User: The target is a DUF3127 domain-containing protein.

Target sequence: MDLVLNCKVKKVGQLQTGTSKAGNPWQKRNLLVEEIGSMYAKEVYFYVMGNLCDLQLKEGDTITAHLEIRAREYQGKYYNEVGCFKIDMPQLAQAPAPAPSPAPAQPERRDDLPF

Starting nanobody: QVQLQESGGGLVEAGGSLRLSCLGSGLSYGFFQMGWFRQAPGKEREFVASIYRYGDSTNYADSVKGRFTISRDNAKNTVYLQMSSLKPEDTAVYYCAGDLDIYTSVWGQGTQVTVSS

Here is the predicted structure of the unmutated complex.
């Protein structure tokens, strides 16, 4: 099921990384968002994987999230997992080069890892 | 029961190409990530490539970057490894492995790839 949610980012979780039991590298990030256009705004919590973790989302960003919900069974009980596999963002207009401030000093790692 | 089935291995000359397939069965939304690994005789199994169920996120071992391409057809529950510019050192048994979550993985039986000079 492909569920499309227009929402505003409320919290951006810490990047989680690791290696699966098989040895596949993974990265994951949880997002808390608030639905746009609802009379009673609902908060939705979901995760992103892979390159979506690198989108540099900030609190207040407006996004369209494409969600997949699936049931998972554990010890005879069912619960839903909510994953996001695509995010659409309006491209922000590029501001003219900022005169007074240096560019943010967020170094990219330069090694053999694709970060 | 989730099962993986590799195919497409064989003998190929150096510089040649080969496409491996990994068919999943018993899946619903089970594999959030699929990967390829290889093991040459007398060596440890090593990571080759992986792909997420959705999105275009892929990972490659440095030794295969630019030569191998992983792709996925979700409608067929199949993951592919397109191997190009093959070298004798690519000779190995190739395994696919699927992650149902970070704690639970399923392995295929393996397919032999042999690259002759």
């Amino acid at each position: 099921m492909d569920l499309v949610l227009n929402c505003k980012v409320k919290k951006v979780g810490q990047l989680q990384t690791g290696t699966s039991k098989a040895g596949n590298p993974w990265q994951k990030r949880n997002l808390l968002v608030e639905e746009i256009g609802s009379m009673y705004a609902k908060e939705v919590y979901f995760y992103v994987m892979g390159n979506l973790c690198d989108l540099q989302l900030k609190e207040g960003d407006t996004i369209t999230a494409h969600l997949e919900i699936r049931a998972r069974e554990y010890q005879g009980k069912y619960y839903n997992e909510v994953g996001c596999f695509k995010i659409d963002m309006p491209q922000l207009a590029q501001a003219p080069a900022p005169a007074p401030s240096p560019a943010p000093a967020q170094p990219e790692r330069r090694d053999d890892l694709p970060f | 029961q989730v099962q993986l089935q590799e195919s497409g291995g064989g003998l190929v000359e150096a510089g040649g190409s080969l496409r491996l397939s990994c068919l999943g069965s018993g899946l619903s939304y089970g594999f959030f990530q699929m990967g390829w690994f290889r093991q040459a005789p007398g060596k440890e199994r090593e990571f080759v490539a992986s792909i997420y169920r959705y999105g275009d996120s892929t990972n490659y071992a440095d030794s295969v970057k630019g030569r191998f391409t992983i792709s996925r057809d979700n409608a067929k529950n199949t993951v592919y490894l397109q191997m190009s510019s093959l070298k004798p050192e690519d000779t190995a048994v190739y395994y696919c492995a699927g992650d149902l979550d970070i704690y639970t993985s399923v392995w295929g039986q393996g397919t032999q790839v042999t690259v002759s000079s």

Model: Every structure and effect on binding described here comes from calculation, not from experiment.

User: Numbering each chain sequentially, what does the first trial, Y52K/Y54K/D99Y in the nanobody, do?

Model: It is predicted to be deleterious. Two CDR2 aromatics become lysines and CDR3 loses an acid, but neither this variant nor the start docks reliably, so contacts cannot explain the result.

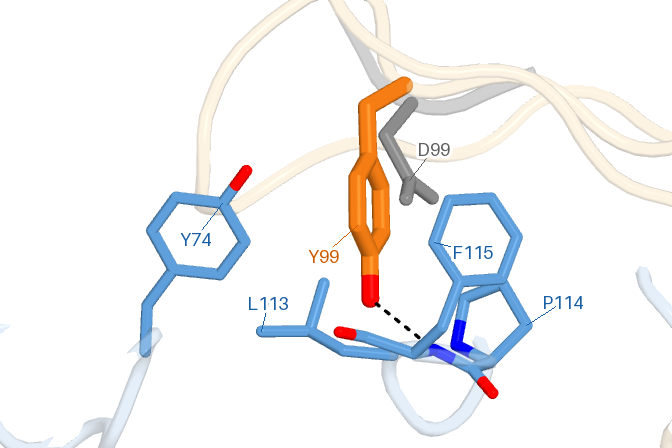
D99Y near target Y74, P114 and F115, with the old binder superposed on the new pose (old side chain gray, new orange, target residues blue). These views use one predicted model apiece and draw its polar contacts as dashes; the text counts only contacts that most of the models share.

User: What about S50Y in CDR2 with S105E in CDR3?

Model: The calculation disfavors the pair. Small serines give way to a ring and an acid, and the binding mode stays unresolved. The start remains the working design.

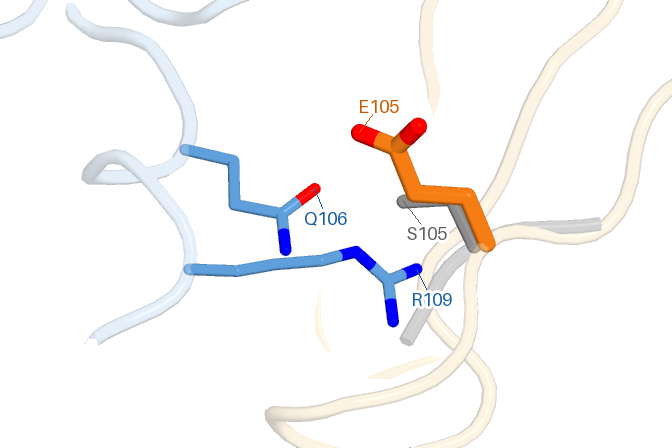
S105E near target Q106 and R109, with the old binder superposed.

User: And Y29F in CDR1?

Model: It is predicted to be neutral and is not kept. Removing the hydroxyl leaves the nanobody's placement uncertain.

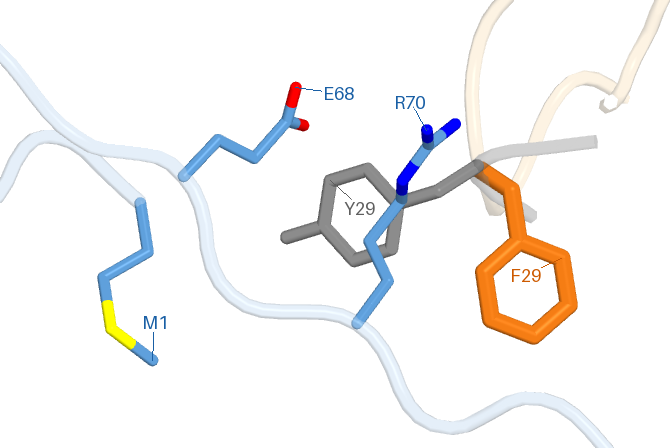
Y29F with target M1, E68 and R70.

User: How does Y52N/D101N/Y103R fare?

Model: Predicted affinity is lower. CDR2 loses a ring and CDR3 becomes more positive, but there is no dependable complex in which to trace a cause.

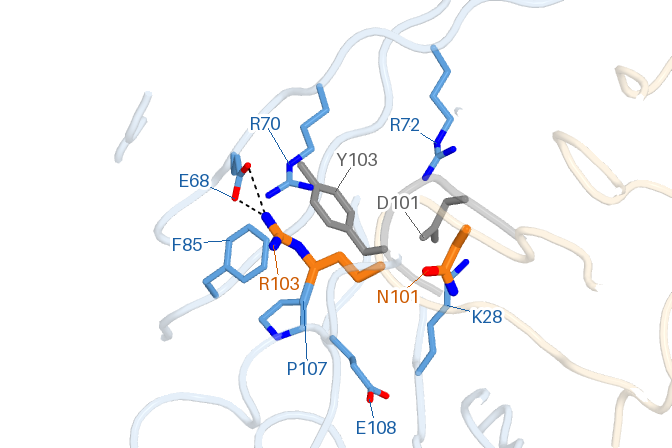
Y103R and D101N near target E68, R70, R72 and F85, with the old binder superposed.

User: What does Y29R/A97R/S105Y do?

Model: It gives a predicted loss. Arginines enter CDR1 and CDR3, along with a CDR3 tyrosine, and the docking remains too uncertain to interpret.

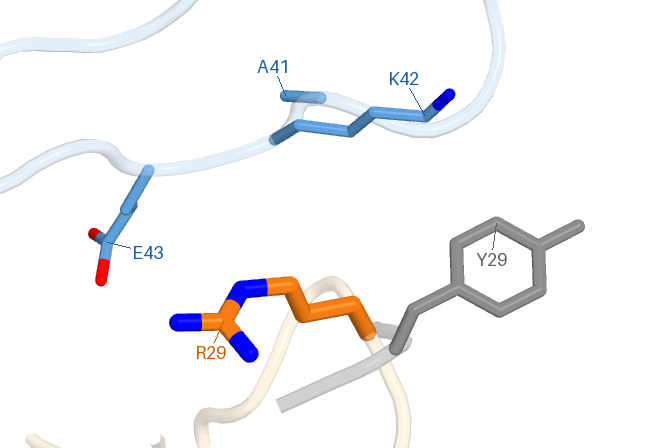
Y29R near target A41, K42 and E43, with the old binder superposed.

User: And Y29D/Y54L/Y103D?

Model: This is favored by the calculation and becomes the working design. A well-defined complex now appears. In CDR1, D29 forms a salt bridge with target R70. In CDR2, L54 nestles against target Y47, E68, G83, C84 and F85, a largely nonpolar strand surface that plausibly suits leucine. In CDR3, D103 only grazes target K21. Since the mutations arrive together, none can take sole credit.

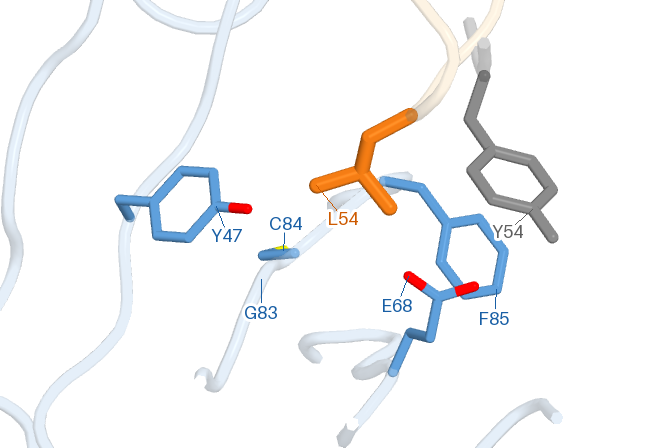
Y54L with target Y47, E68, G83, C84 and F85.

User: What happens with D103G?

Model: Predicted affinity is lower, so D103 stays. Both residues merely brush target K21, and the contacts show no clear reason. The acid may offer a loose attraction to that lysine, or glycine may slacken the loop.

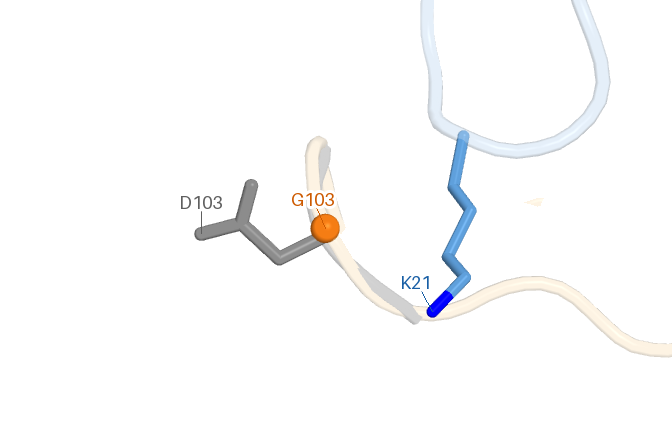
D103G near target K21, with the old binder superposed.

User: How about L100Y in CDR3?

Model: It brings a large predicted gain and joins the working design. L100 has no consistent contact with the target, and Y100 only just reaches target R72, too little to explain the effect. The ring might help shape CDR3.

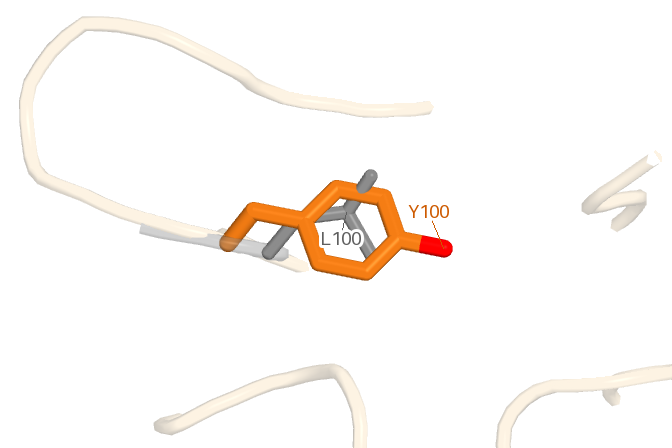
L100Y, with no target residue close enough to draw.

User: What about G30Q/Y52L/I102Q?

Model: The combination is predicted to be deleterious. Q30 gains a backbone hydrogen bond to target R70, while binder D29 loses its own. Q102 keeps isoleucine's contacts with target K21 and W26. Y52 lies against target W26, M49 and G50 and hydrogen-bonds to the Q27 backbone, whereas L52 retains only M49. Binder F32 also leaves target W26, and binder Q33 loses its bond to the target N24 backbone. Position 52 is a plausible cause, though this trial does not isolate it.

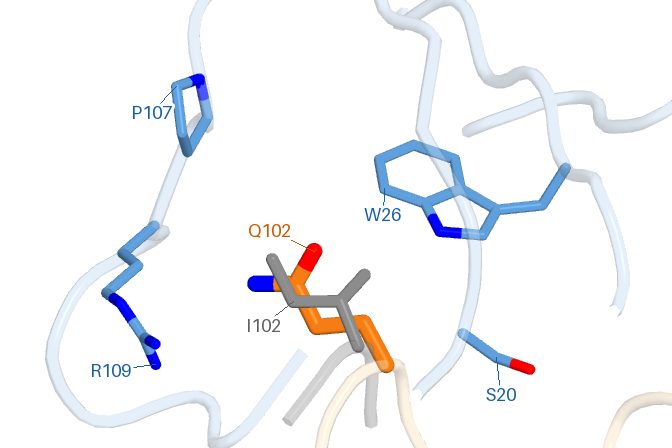
I102Q with target S20, W26, P107 and R109.

User: And G30L/D99E/S105Y?

Model: The predicted loss is large, and the complex is no longer well defined. In the working design, G30 skims target R70, D99 hydrogen-bonds to target S20 and N24, and S105 bonds to the backbone of target A22. Longer side chains may not fit these close polar contacts, but the effects cannot be separated.

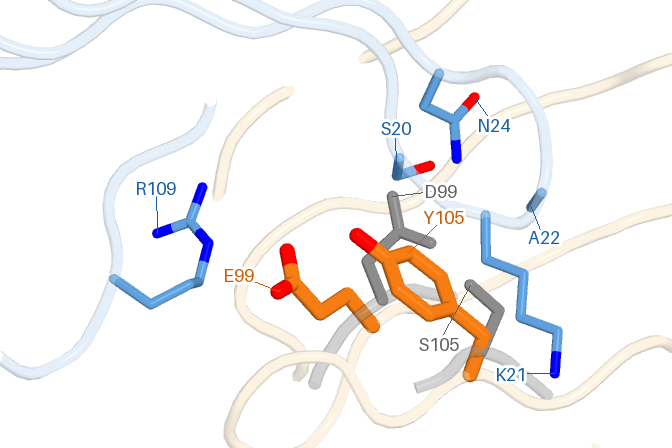
S105Y and D99E near target S20, K21, A22 and N24, with the variant laid onto the earlier pose.

User: What does S57G/D99N do?

Model: The calculation strongly disfavors it, and the docking becomes unreliable. S57 in CDR2 rests on target G50 and hydrogen-bonds to the N51 backbone, and glycine removes its hydroxyl. Asparagine keeps the size of D99 but swaps an acceptor for a donor, which may upset the bonds to target S20 and N24. Either change could be responsible.

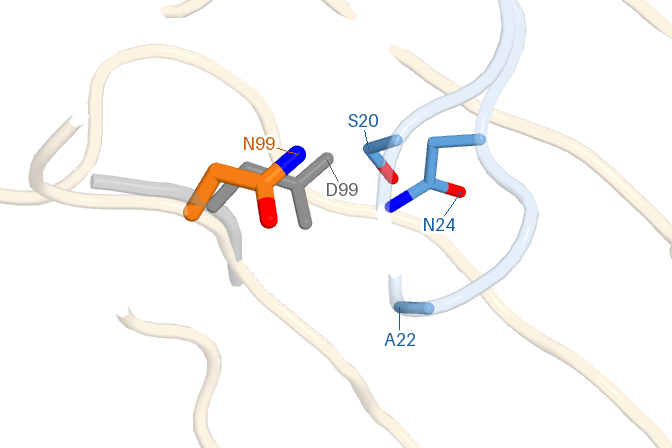
D99N near target S20, A22 and N24, with the variant laid onto the earlier pose.

User: How does D56G in CDR2 fare?

Model: It is a predicted loss. Neither residue makes a lasting target contact, and binder F32 even gains one with target F115, so the contacts do not account for it. Added loop flexibility is one possibility.

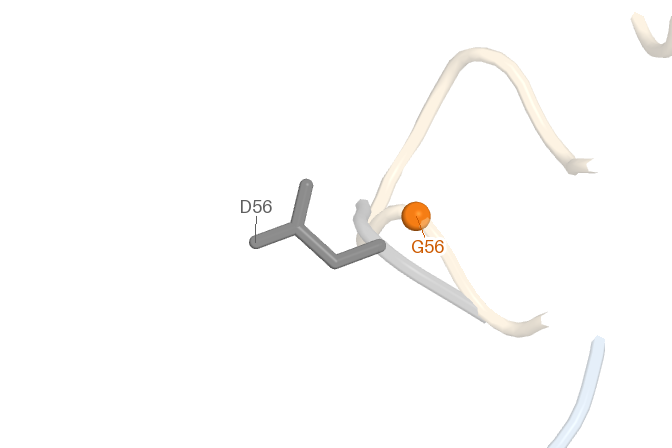
D56G, with no target residue close enough to draw.

User: What about Y52L alone?

Model: Predicted affinity is lower. Leucine again holds only target M49, giving up W26, G50 and the hydrogen bond to the Q27 backbone. Binder F32, Q33 and L54 also lose contacts with target W26, N24 and Y47, respectively. Tyrosine's ring and hydroxyl appear both to grip the target and to seat neighboring residues.

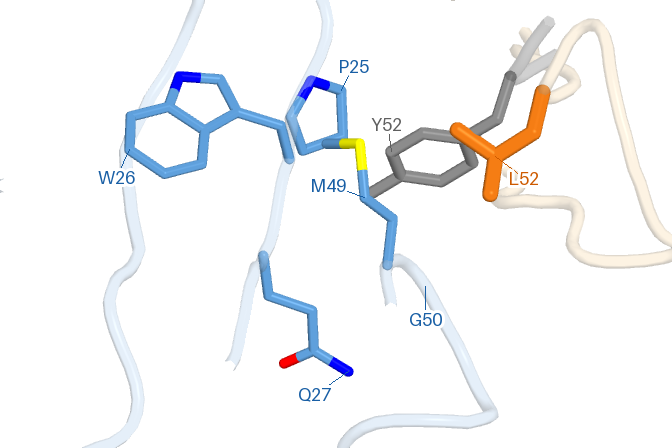
Y52L with target P25, W26, Q27, M49 and G50.

User: And M34G/R53E/D103Y?

Model: It is predicted to be strongly deleterious, leaving no trustworthy binding mode. In the working design, M34 and D103 only graze target N24 and K21, but R53 in CDR2 forms a salt bridge with target E68. Glutamate there would probably repel that acid, although the other mutations may contribute.

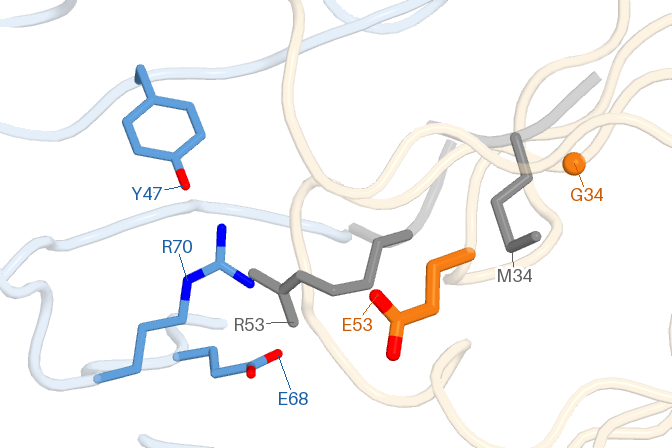
R53E and M34G with target Y47, E68 and R70.

User: What happens with R53T?

Model: Predicted affinity is much lower. R53 pairs with target E68 and lies along target R70 despite their like charges. Threonine loses the salt bridge and hardly reaches R70, and a new contact between binder F32 and target F115 does not compensate. The position seems to need arginine's length and charge.

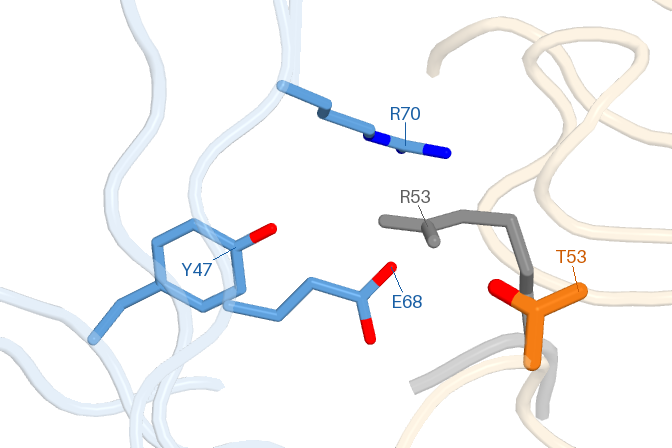
R53T with target Y47, E68 and R70.

User: How about G35S/Y100F?

Model: The pair gives a large predicted loss, and the nanobody's placement turns uncertain. G35 sits at the fringe of target N24, and Y100 at that of target R72. Serine might crowd a tight spot, or the tyrosine hydroxyl might matter, but such faint contacts do not settle it.

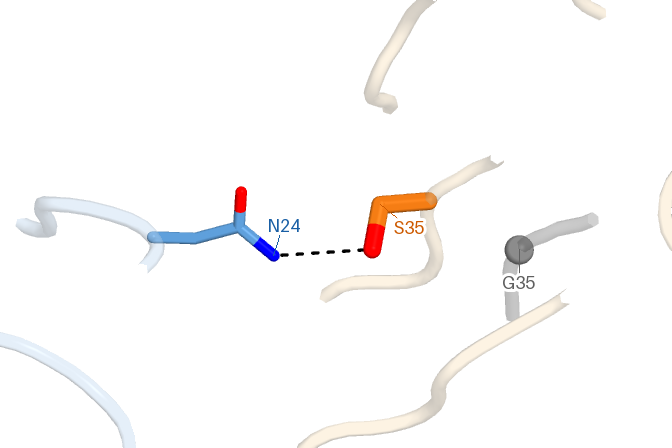
G35S with target N24.

User: What does M34T/I102P do?

Model: It is predicted to be beneficial, and both mutations enter the working design. T34 in CDR1 brushes target N24, as methionine does. P102 in CDR3 preserves the backbone-to-backbone hydrogen bond with target K21 and the contact with W26, and adds one with F115. Proline often sits well against aromatic rings and may stiffen the loop, though its share of the gain is not isolated.

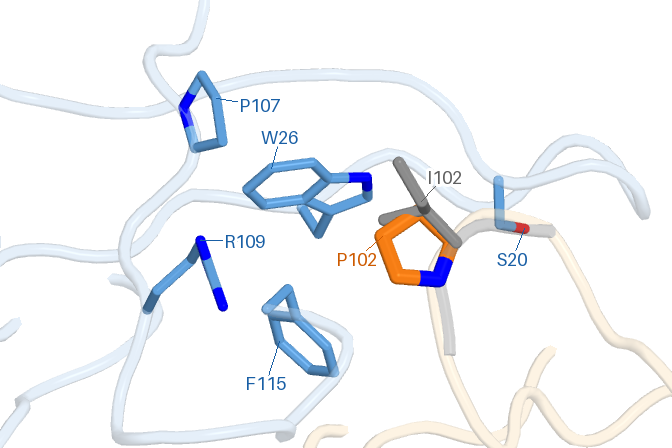
I102P with target S20, W26, P107, R109 and F115.

User: And G30S in CDR1?

Model: Predicted affinity is essentially unchanged, so G30 stays. Glycine and serine alike make only marginal contact with target R70.

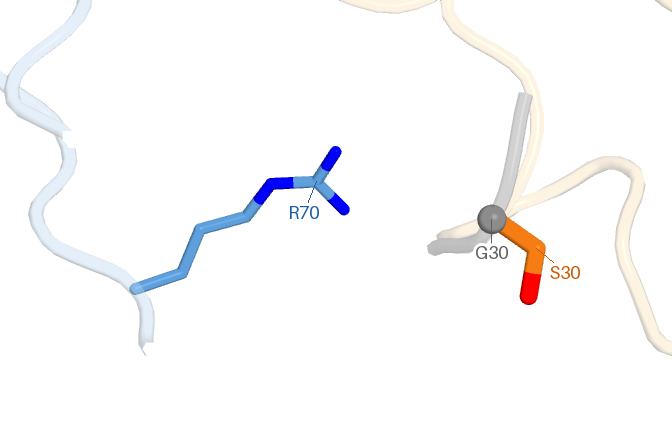
G30S with target R70.

User: Which design is best overall?

Model: The one carrying Y29D/M34T/Y54L/L100Y/I102P/Y103D, which has a confidently modelled interface and much higher predicted affinity than the start.

Its sequence is: QVQLQESGGGLVEAGGSLRLSCLGSGLSDGFFQTGWFRQAPGKEREFVASIYRLGDSTNYADSVKGRFTISRDNAKNTVYLQMSSLKPEDTAVYYCAGDYDPDTSVWGQGTQVTVSS

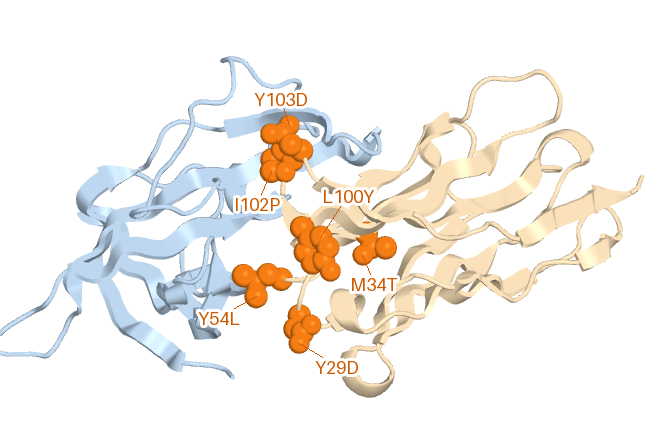
The final complex, with the target pale blue, the binder pale orange and side chains that differ from the start as orange spheres.

User: What does this target want from a binder?

Model: The predictions favor a CDR2 with tyrosine at 52 against target W26, M49 and the Q27 backbone, and a long, positive arginine at 53 for target E68. Single mutations support both. Nonpolar L54 covers the surface around target Y47 and F85, and small, polar S57 meets the target N51 backbone.

Along target S20 to N24, they favor short hydrogen-bonding side chains, D99 and S105, though the evidence comes from combined mutations. Binder F32 and P102 supply nonpolar contact with target W26 and F115, while framework F37, F47 and W107 cover the stretch from target A22 to P25. D29 lies by target R70, ultimately held by a backbone hydrogen bond. Y100, D56 and D103 are also preferred, despite little or no direct contact.

The predictions argue against leucine at 52, a short or acidic residue at 53, glycine at 56 or 103 and, less certainly, replacing G35, S57, D99 or S105.